Nanobody replacements at an interface with tubulin-specific chaperone A

The target is tubulin-specific chaperone A from Acroporidae.

Target sequence: MASASDPKRQLHIKTGVLKRLSKEKVMYEKEVVDQSAKIDKMKAENKDEHDIKKQIEVLEESKIMIPDCKRRIKAAYNDLQTLVASTEADCADLVEFKNAKELLEKTVLED

Starting nanobody, numbered sequentially along the chain: QWQLVESGGGLVQAGGSLRLSCTASGFPFSRAEMGWYRQTAGNEREWVAFITKLGFLDYADSVKGRFTISRDNAKNTVYLQMNSLKPEDTAVYYCAATRMSSPSSRVLVVYWGQGTPVTVSS

Predicted structure:
Amino acid sequence: MASASDPKRQLHIKTGVLKRLSKEKVMYEKEVVDQSAKIDKMKAENKDEHDIKKQIEVLEESKIMIPDCKRRIKAAYNDLQTLVASTEADCADLVEFKNAKELLEKTVLED
Amino acid sequence: QWQLVESGGGLVQAGGSLRLSCTASGFPFSRAEMGWYRQTAGNEREWVAFITKLGFLDYADSVKGRFTISRDNAKNTVYLQMNSLKPEDTAVYYCAATRMSSPSSRVLVVYWGQGTPVTVSS
């Protein structure tokens, strides 16, 4: 019977999607902290007002990325969770299945 | 209009190296989040690496330690240095850029290049 897709490959790919999005969110969170500190330092040093305004724009762009990542993490989590549930009977012994399940257990969904 | 043009792909023997380039035009490159993806026939695109507008970066586990992403904002170019290439790295490699569509809309848009094929022979 020709299967529409390989569940081993699907588990690998969707695990990778959730992992990438989680990594991106963490990086943007670090950007917000670091950029905020940079702007505070520029203000304390009386740096050019236009340069400070540009850095504030960059900060706001990083802030916007965080809610976007959270939304996409939730979607990728639900997608992977559905795949794990539908493949458990046939794939429970695969390393890809175990990796997907472990990632789901470690991922904390935020507001 | 935004354009992303990849170059540097080709045929290389296993263990070899390639350097991919992706040059952007049409809007400020320094505000874009950049990434590399790859695709084999019959599969979805697989993430390879990303680099943020502020220089934070990470890699897919399968390429970590072998591939290096970097960017040169003066040249509007992102690079992927690929070392210790394996036949499993054979794919079409795509450059991707993410940014807001406008300052007021807050819609994030992804732009893709046309891809550059990489073949790693054993």

Every structure and binding outcome described here is a computational prediction, not a measurement.

When Thr98Arg is applied to the nanobody's CDR3, predicted contact with the target strengthens. The threonine only grazes target Met65, whereas arginine reaches a salt bridge with Glu24 and a hydrogen bond with Tyr28. These gains seem to outweigh its closeness to the target's positive Arg20 and Arg72, and the loss of binder Thr52's contact with Tyr28. Arg98 is carried forward.

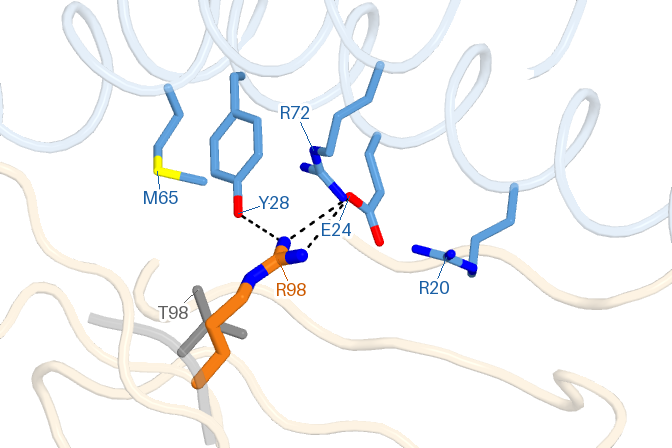
Thr98Arg, with the old side chain in gray, the new one in orange, and target Arg20, Glu24, Tyr28, Met65 and Arg72 in blue. Dashes in these pictures mark polar contacts in a single prediction; the text goes by what most predictions agree on, which may be fewer bonds.

Leu54Tyr, in CDR2, appears severely detrimental to predicted binding. Leucine lies against target Glu31, Gln35 and Val58, while the tyrosine mutant cannot be placed reliably on the target. The ring may be too bulky for that spot, although there are no dependable new contacts to confirm it.

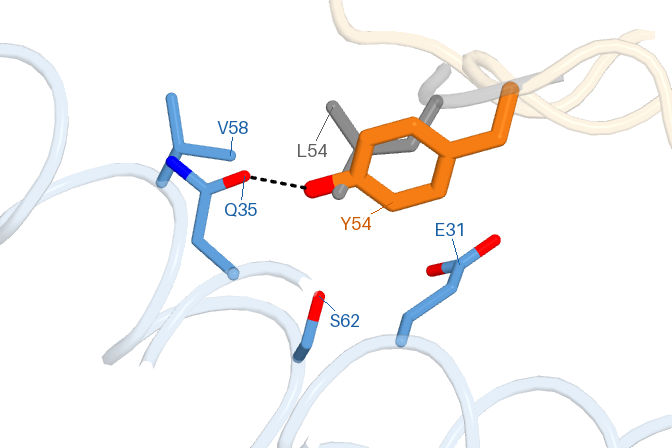
Leu54Tyr beside target Glu31, Gln35, Val58 and Ser62.

Against the target, the Lys53Asn + Leu108Val form is predicted to perform far worse than the best design so far. In CDR2, Lys53 makes a salt bridge with target Glu31, rests on Val58 and hydrogen-bonds to Ser62; the short, neutral asparagine hardly reaches this surface. In CDR3, Val108 keeps the leucine's contact with target Met65 and adds Ile64 and Asp68. Losing the lysine is the likelier cause, but the pair does not separate the effects.

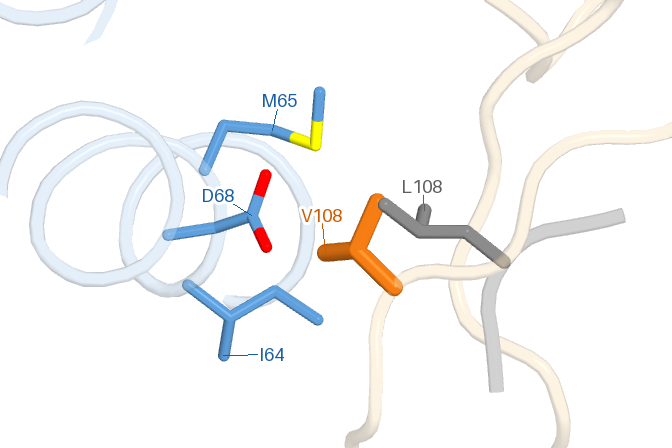
Leu108Val beside target Ile64, Met65 and Asp68.

The modelled interface after Lys53Arg is plausibly more stable. Arginine retains the salt bridge to target Glu31 and the hydrogen bond to Ser62, and also engages Glu61 and the backbone of Val58. Its broad guanidinium group probably spans these acceptors better than lysine's amine can. Nearby, binder Glu33 stops leaning on target Tyr28 and now lies near Glu24 instead of Glu31. Arg53 is kept alongside Arg98.

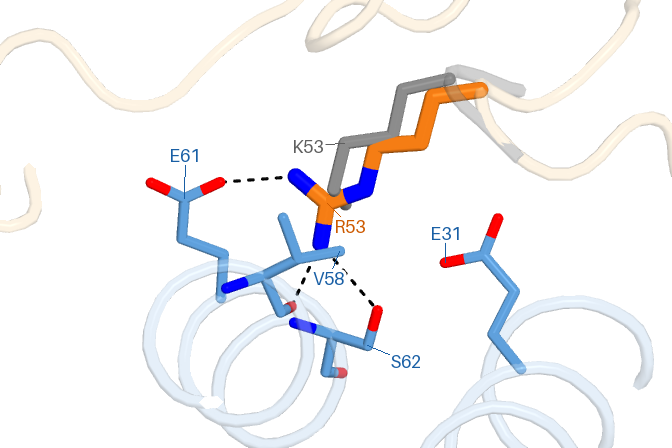
Lys53Arg among target Glu31, Val58, Glu61 and Ser62.

With Glu33Asn + Ser101Pro applied, contact with the target is expected to strengthen. In CDR1, asparagine preserves the hydrogen bond to target Tyr28 while removing a negative charge next to Glu24. In CDR3, Ser101 has no consistent partner, but proline settles against target Ile64 and Met65. Framework Glu46 also gains a salt bridge to target Arg9, as binder Asn43 loses its hydrogen bond there. Relief of repulsion and added nonpolar contact could each contribute, and both replacements are carried forward.

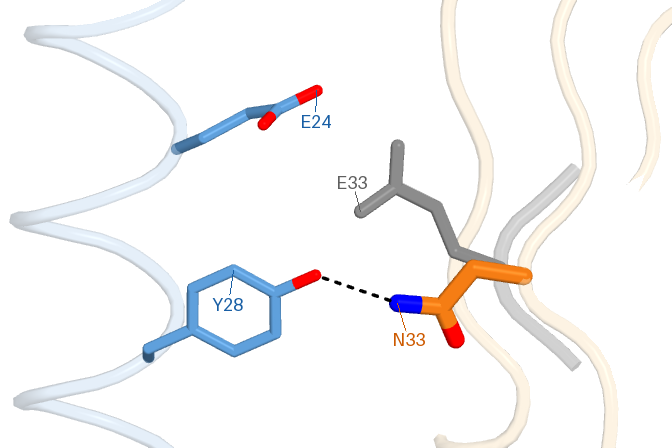
Glu33Asn beside target Glu24 and Tyr28.

Asn33Trp + Arg53Tyr appears highly detrimental to computed binding. Tryptophan trades the hydrogen bond to target Tyr28 for one to Glu31 and spreads across Glu24, Met27 and Tyr28. Tyr53, however, merely rests on target Val58, without arginine's salt bridges and hydrogen bonds, and binder Arg31 loses its pairing with target Glu57. The added aromatic surface apparently cannot make up for the lost polar network.

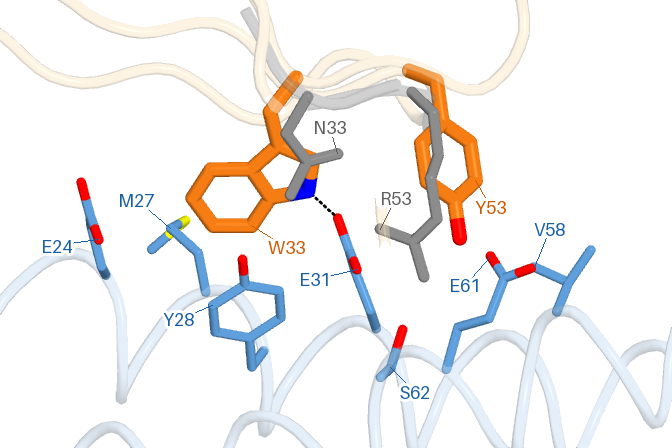
Asn33Trp + Arg53Tyr with target Glu24, Met27, Tyr28, Glu31, Val58, Glu61 and Ser62.

The Phe56Leu + Met100Phe mutant performs worse in the predictions than the best design so far. In CDR2, Leu56 touches the same target residues as phenylalanine: Met27, Lys30 and Glu31. In CDR3, Phe100 keeps target Glu61 and Met65 but exchanges Tyr28 for Ile64, and binder Arg98 loses its contact with Met65. A smaller surface at 56 or a stiffer side chain at 100 might be responsible; the contacts do not settle which.

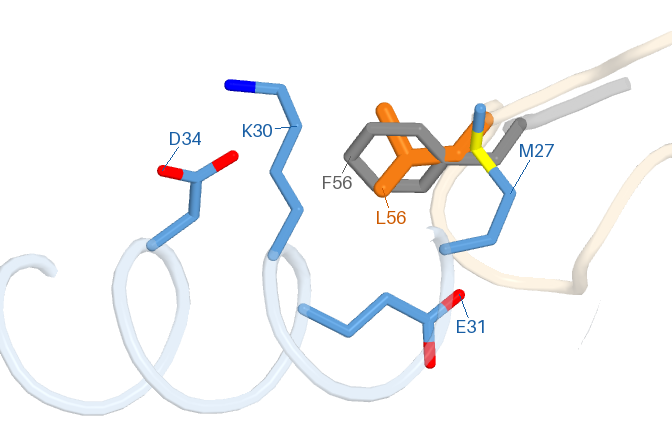
Phe56Leu beside target Met27, Lys30, Glu31 and Asp34.

After Leu54Tyr, now made in the design carrying Asn33, Arg53, Arg98 and Pro101, the modelled interface is plausibly much less stable. Leucine's fit against target Glu31, Gln35 and Val58 again gives way to a complex with no trustworthy arrangement. Seeing this with either lysine or arginine next door suggests that the difficulty lies with the tyrosine itself.

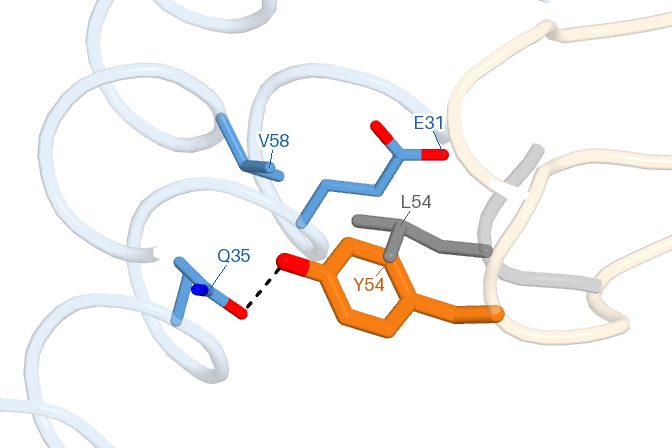
Leu54Tyr beside target Glu31, Gln35 and Val58.

When Arg53Val is applied, predicted contact with the target weakens sharply. Valine has neither the charge to pair with target Glu31 and Glu61 nor side-chain donors for Ser62 and the Val58 backbone, and the mutant finds no well-defined binding position. This single replacement supports what the paired ones suggest, that position 53 needs a long, positive side chain.

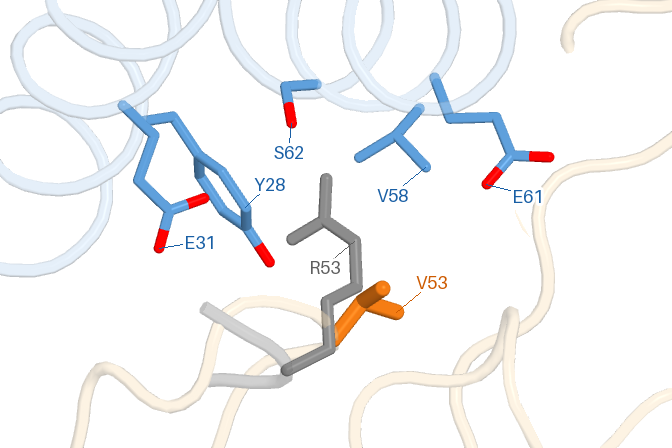
Arg53Val among target Tyr28, Glu31, Val58, Glu61 and Ser62.

Arg106Leu, in CDR3, appears inconsequential for predicted binding. Both side chains lean on target Ile64, so the arginine probably serves through its hydrocarbon stem, which leucine can imitate. With no clear gain, the design keeps Arg106.

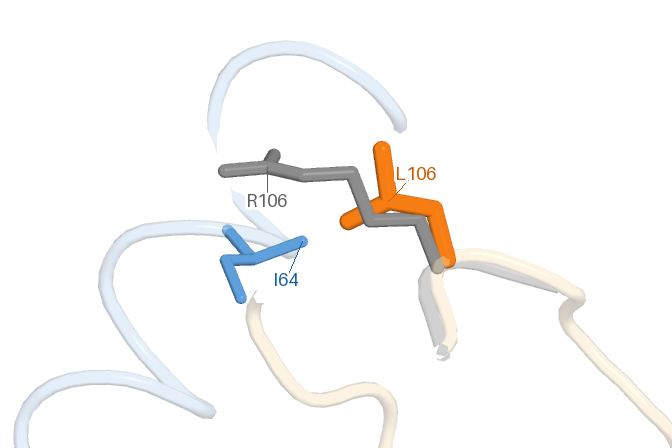
Arg106Leu beside target Ile64.

Against the target, the Leu54Thr + Ser102Thr form is computed to do far worse than the best design so far. Thr54 hydrogen-bonds to target Glu31 but gives up leucine's contacts with Gln35 and Val58, while binder Thr52 loses its own bond to Glu31. In CDR3, position 102 only brushes the target with either residue. The contacts point toward position 54, though its effect is not isolated.

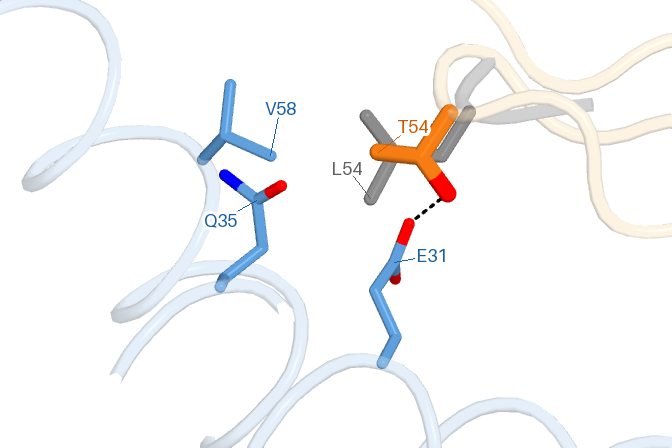
Leu54Thr beside target Glu31, Gln35 and Val58.

The predicted interface after Arg31His + Asp58Gly is plausibly far less stable. Arg31 in CDR1 forms salt bridges with target Glu57 and Glu61, and Asp58 in CDR2 pairs with target Lys23. A mostly neutral histidine and a glycine remove those complementary charges together, and the mutant has no reliable docked arrangement. Either loss, or both, could account for this.

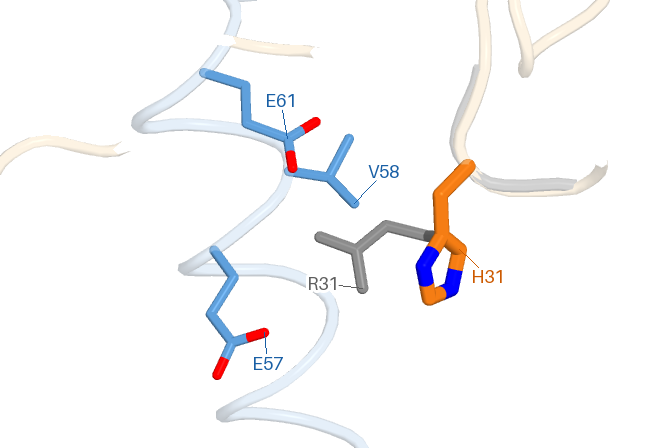
Arg31His, with the mutant laid onto the earlier design's pose, near target Glu57, Val58 and Glu61.

With Leu54His + Tyr59Asp applied in CDR2, contact with the target is expected to weaken greatly. Histidine behaves much like threonine at 54, bonding to target Glu31 while leaving Gln35 and Val58, and binder Thr52 again loses its hydrogen bond. A polar residue here may compete with Thr52 for the glutamate. Asp59 also lacks the backbone hydrogen bond that Tyr59 makes to target Lys23, so the cost may be shared.

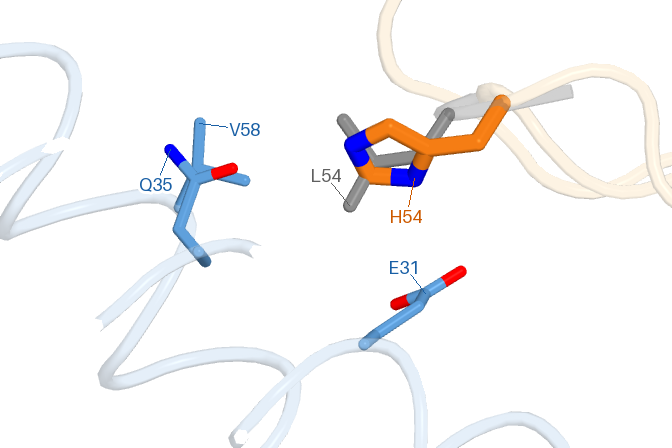
Leu54His beside target Glu31, Gln35 and Val58.

Thr52Lys, also in CDR2, appears strongly detrimental to modelled binding. Threonine sits against target Met27 and hydrogen-bonds to Glu31; with lysine, no convincing complex emerges. Although a positive charge might seem suited to the nearby glutamates, there is probably too little room for so long a side chain.

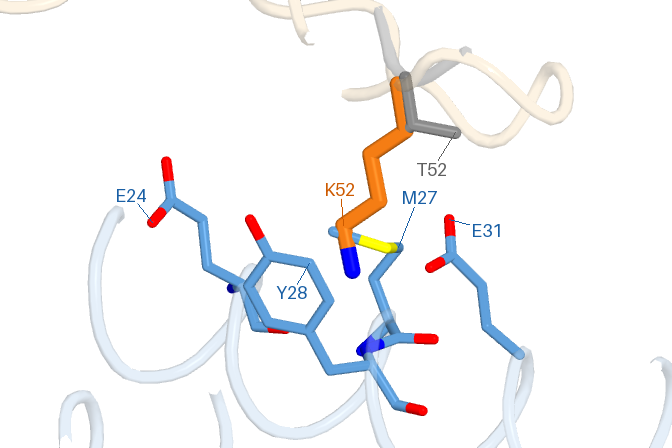
Thr52Lys, with the mutant laid onto the earlier design's pose, near target Glu24, Met27, Tyr28 and Glu31.

The Arg98Val form is predicted to perform far worse than the best design so far. Arginine pairs with target Glu24 and lies along Met65, whereas the valine mutant's placement is uncertain. Valine is about the size of the starting threonine, and the poorer showing of both suggests that reach and positive charge matter here.

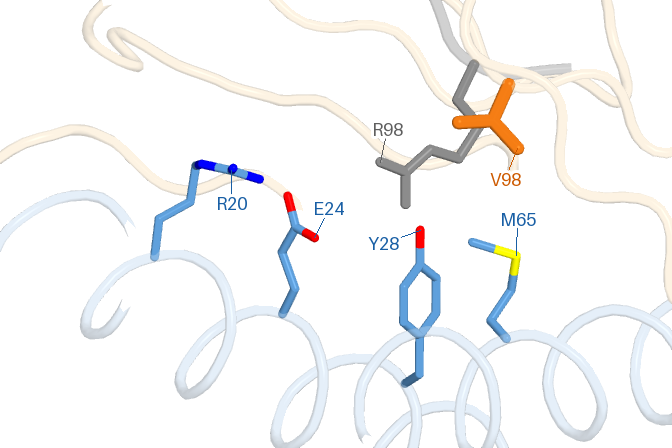
Arg98Val among target Arg20, Glu24, Tyr28 and Met65.

The computed interface after Leu108Arg is plausibly as stable as before. Leucine contacts target Met65 and Asp68. Arginine leaves Met65 and forms a salt bridge with Asp68, but brings its charge close to target Arg20 and Arg72, and binder Tyr59 loses its backbone bond to Lys23. The gains and costs seem to cancel, and Leu108 stays.

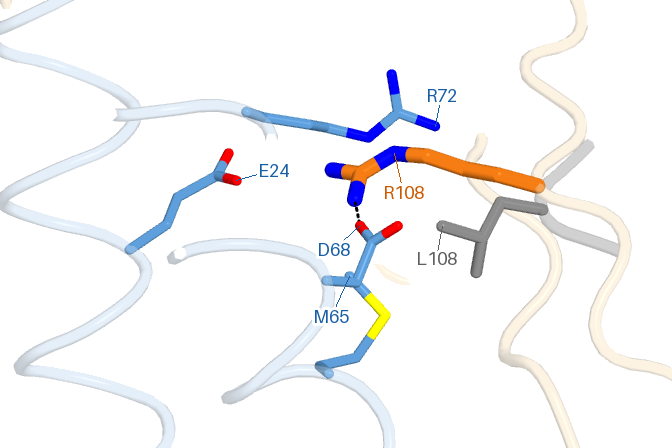
Leu108Arg among target Glu24, Met65, Asp68 and Arg72.

When Thr52Asn is applied, predicted contact with the target weakens. Asparagine keeps both the contact with target Met27 and the hydrogen bond to Glu31, so its own partners do not explain the result. The cost may be indirect, since binder Phe56 comes away from target Lys30 and Glu31, and framework Trp47 from target Lys23. As with lysine, a larger residue seems to fit less well than threonine.

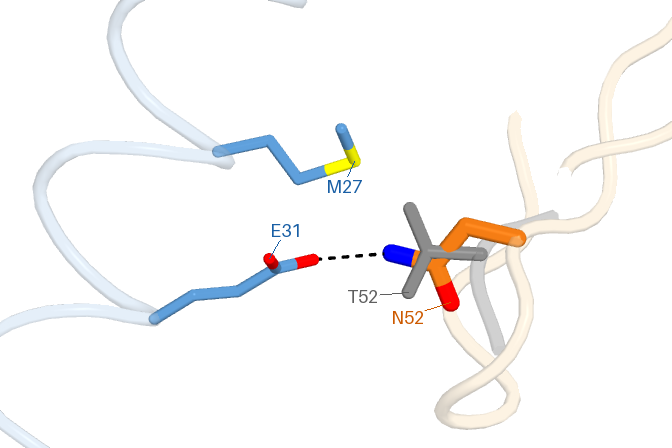
Thr52Asn beside target Met27 and Glu31.

Arg31Tyr + Pro101Ser appears very detrimental to predicted binding. Tyrosine touches target Val58 but forfeits the salt bridges to Glu57 and Glu61. The return to serine removes proline's contacts with target Ile64 and Met65, and binder Arg98 also loses Met65. Both replacements give up plausible sources of stability, so neither can take the blame alone.

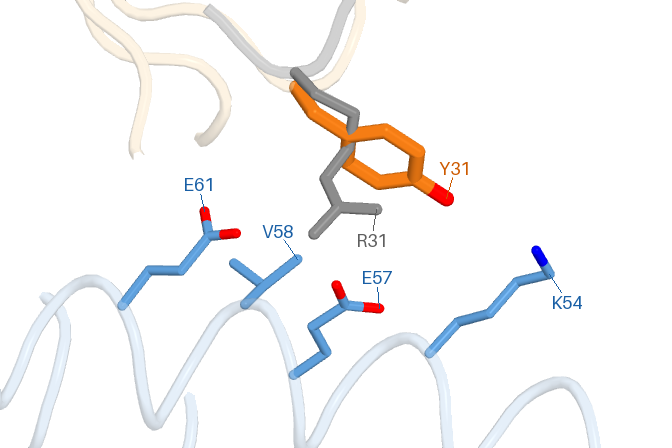
Arg31Tyr near target Lys54, Glu57, Val58 and Glu61.

The best design overall carries Glu33Asn + Lys53Arg + Thr98Arg + Ser101Pro. It ranks far above the starting nanobody in predicted binding, and its interface is modelled with confidence.

Final sequence: QWQLVESGGGLVQAGGSLRLSCTASGFPFSRANMGWYRQTAGNEREWVAFITRLGFLDYADSVKGRFTISRDNAKNTVYLQMNSLKPEDTAVYYCAARRMPSPSSRVLVVYWGQGTPVTVSS

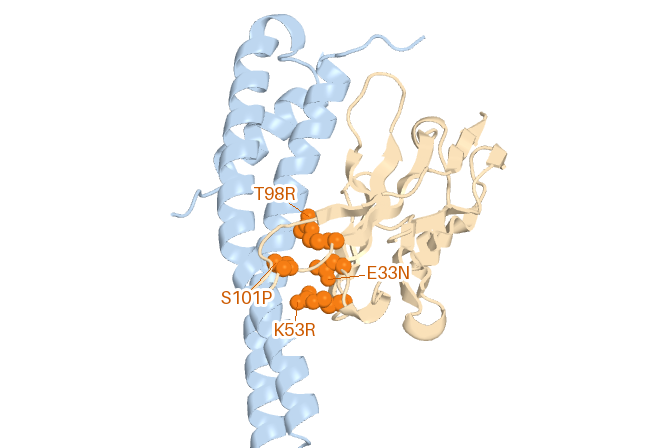
The whole final complex, with the target in pale blue, the nanobody in pale orange, and the side chains that differ from the start as orange spheres.

The predictions favor a binder that meets the glutamates of the target's helices with long, positive side chains. The firmest cases are Arg53, which spans target Glu31 and Glu61, and Arg98, which reaches target Glu24. Arg31, facing target Glu57 and Glu61, fits the same pattern, though it is only replaced in pairs. At binder position 33, a neutral hydrogen-bonding partner for target Tyr28 seems preferable to an acid, with the same caveat. Where the target is positive, the binder answers with acids: Glu46 for Arg9, Asp58 for Lys23 and Asp61 for Lys19.

Between these charges, the predictions favor a close fit, with a small threonine at 52 and an aliphatic leucine at 54. Binder Trp47, Phe50 and Phe56 cover the target helix from Arg20 to Glu31, while Met100 and Pro101 supply nonpolar contact around target Ile64 and Met65. Binder positions 106 and 108 are more permissive, each accepting leucine or arginine. The changes to avoid are short or uncharged residues at 53 and 98, larger residues at 52, and tyrosine, and probably polar residues generally, at 54.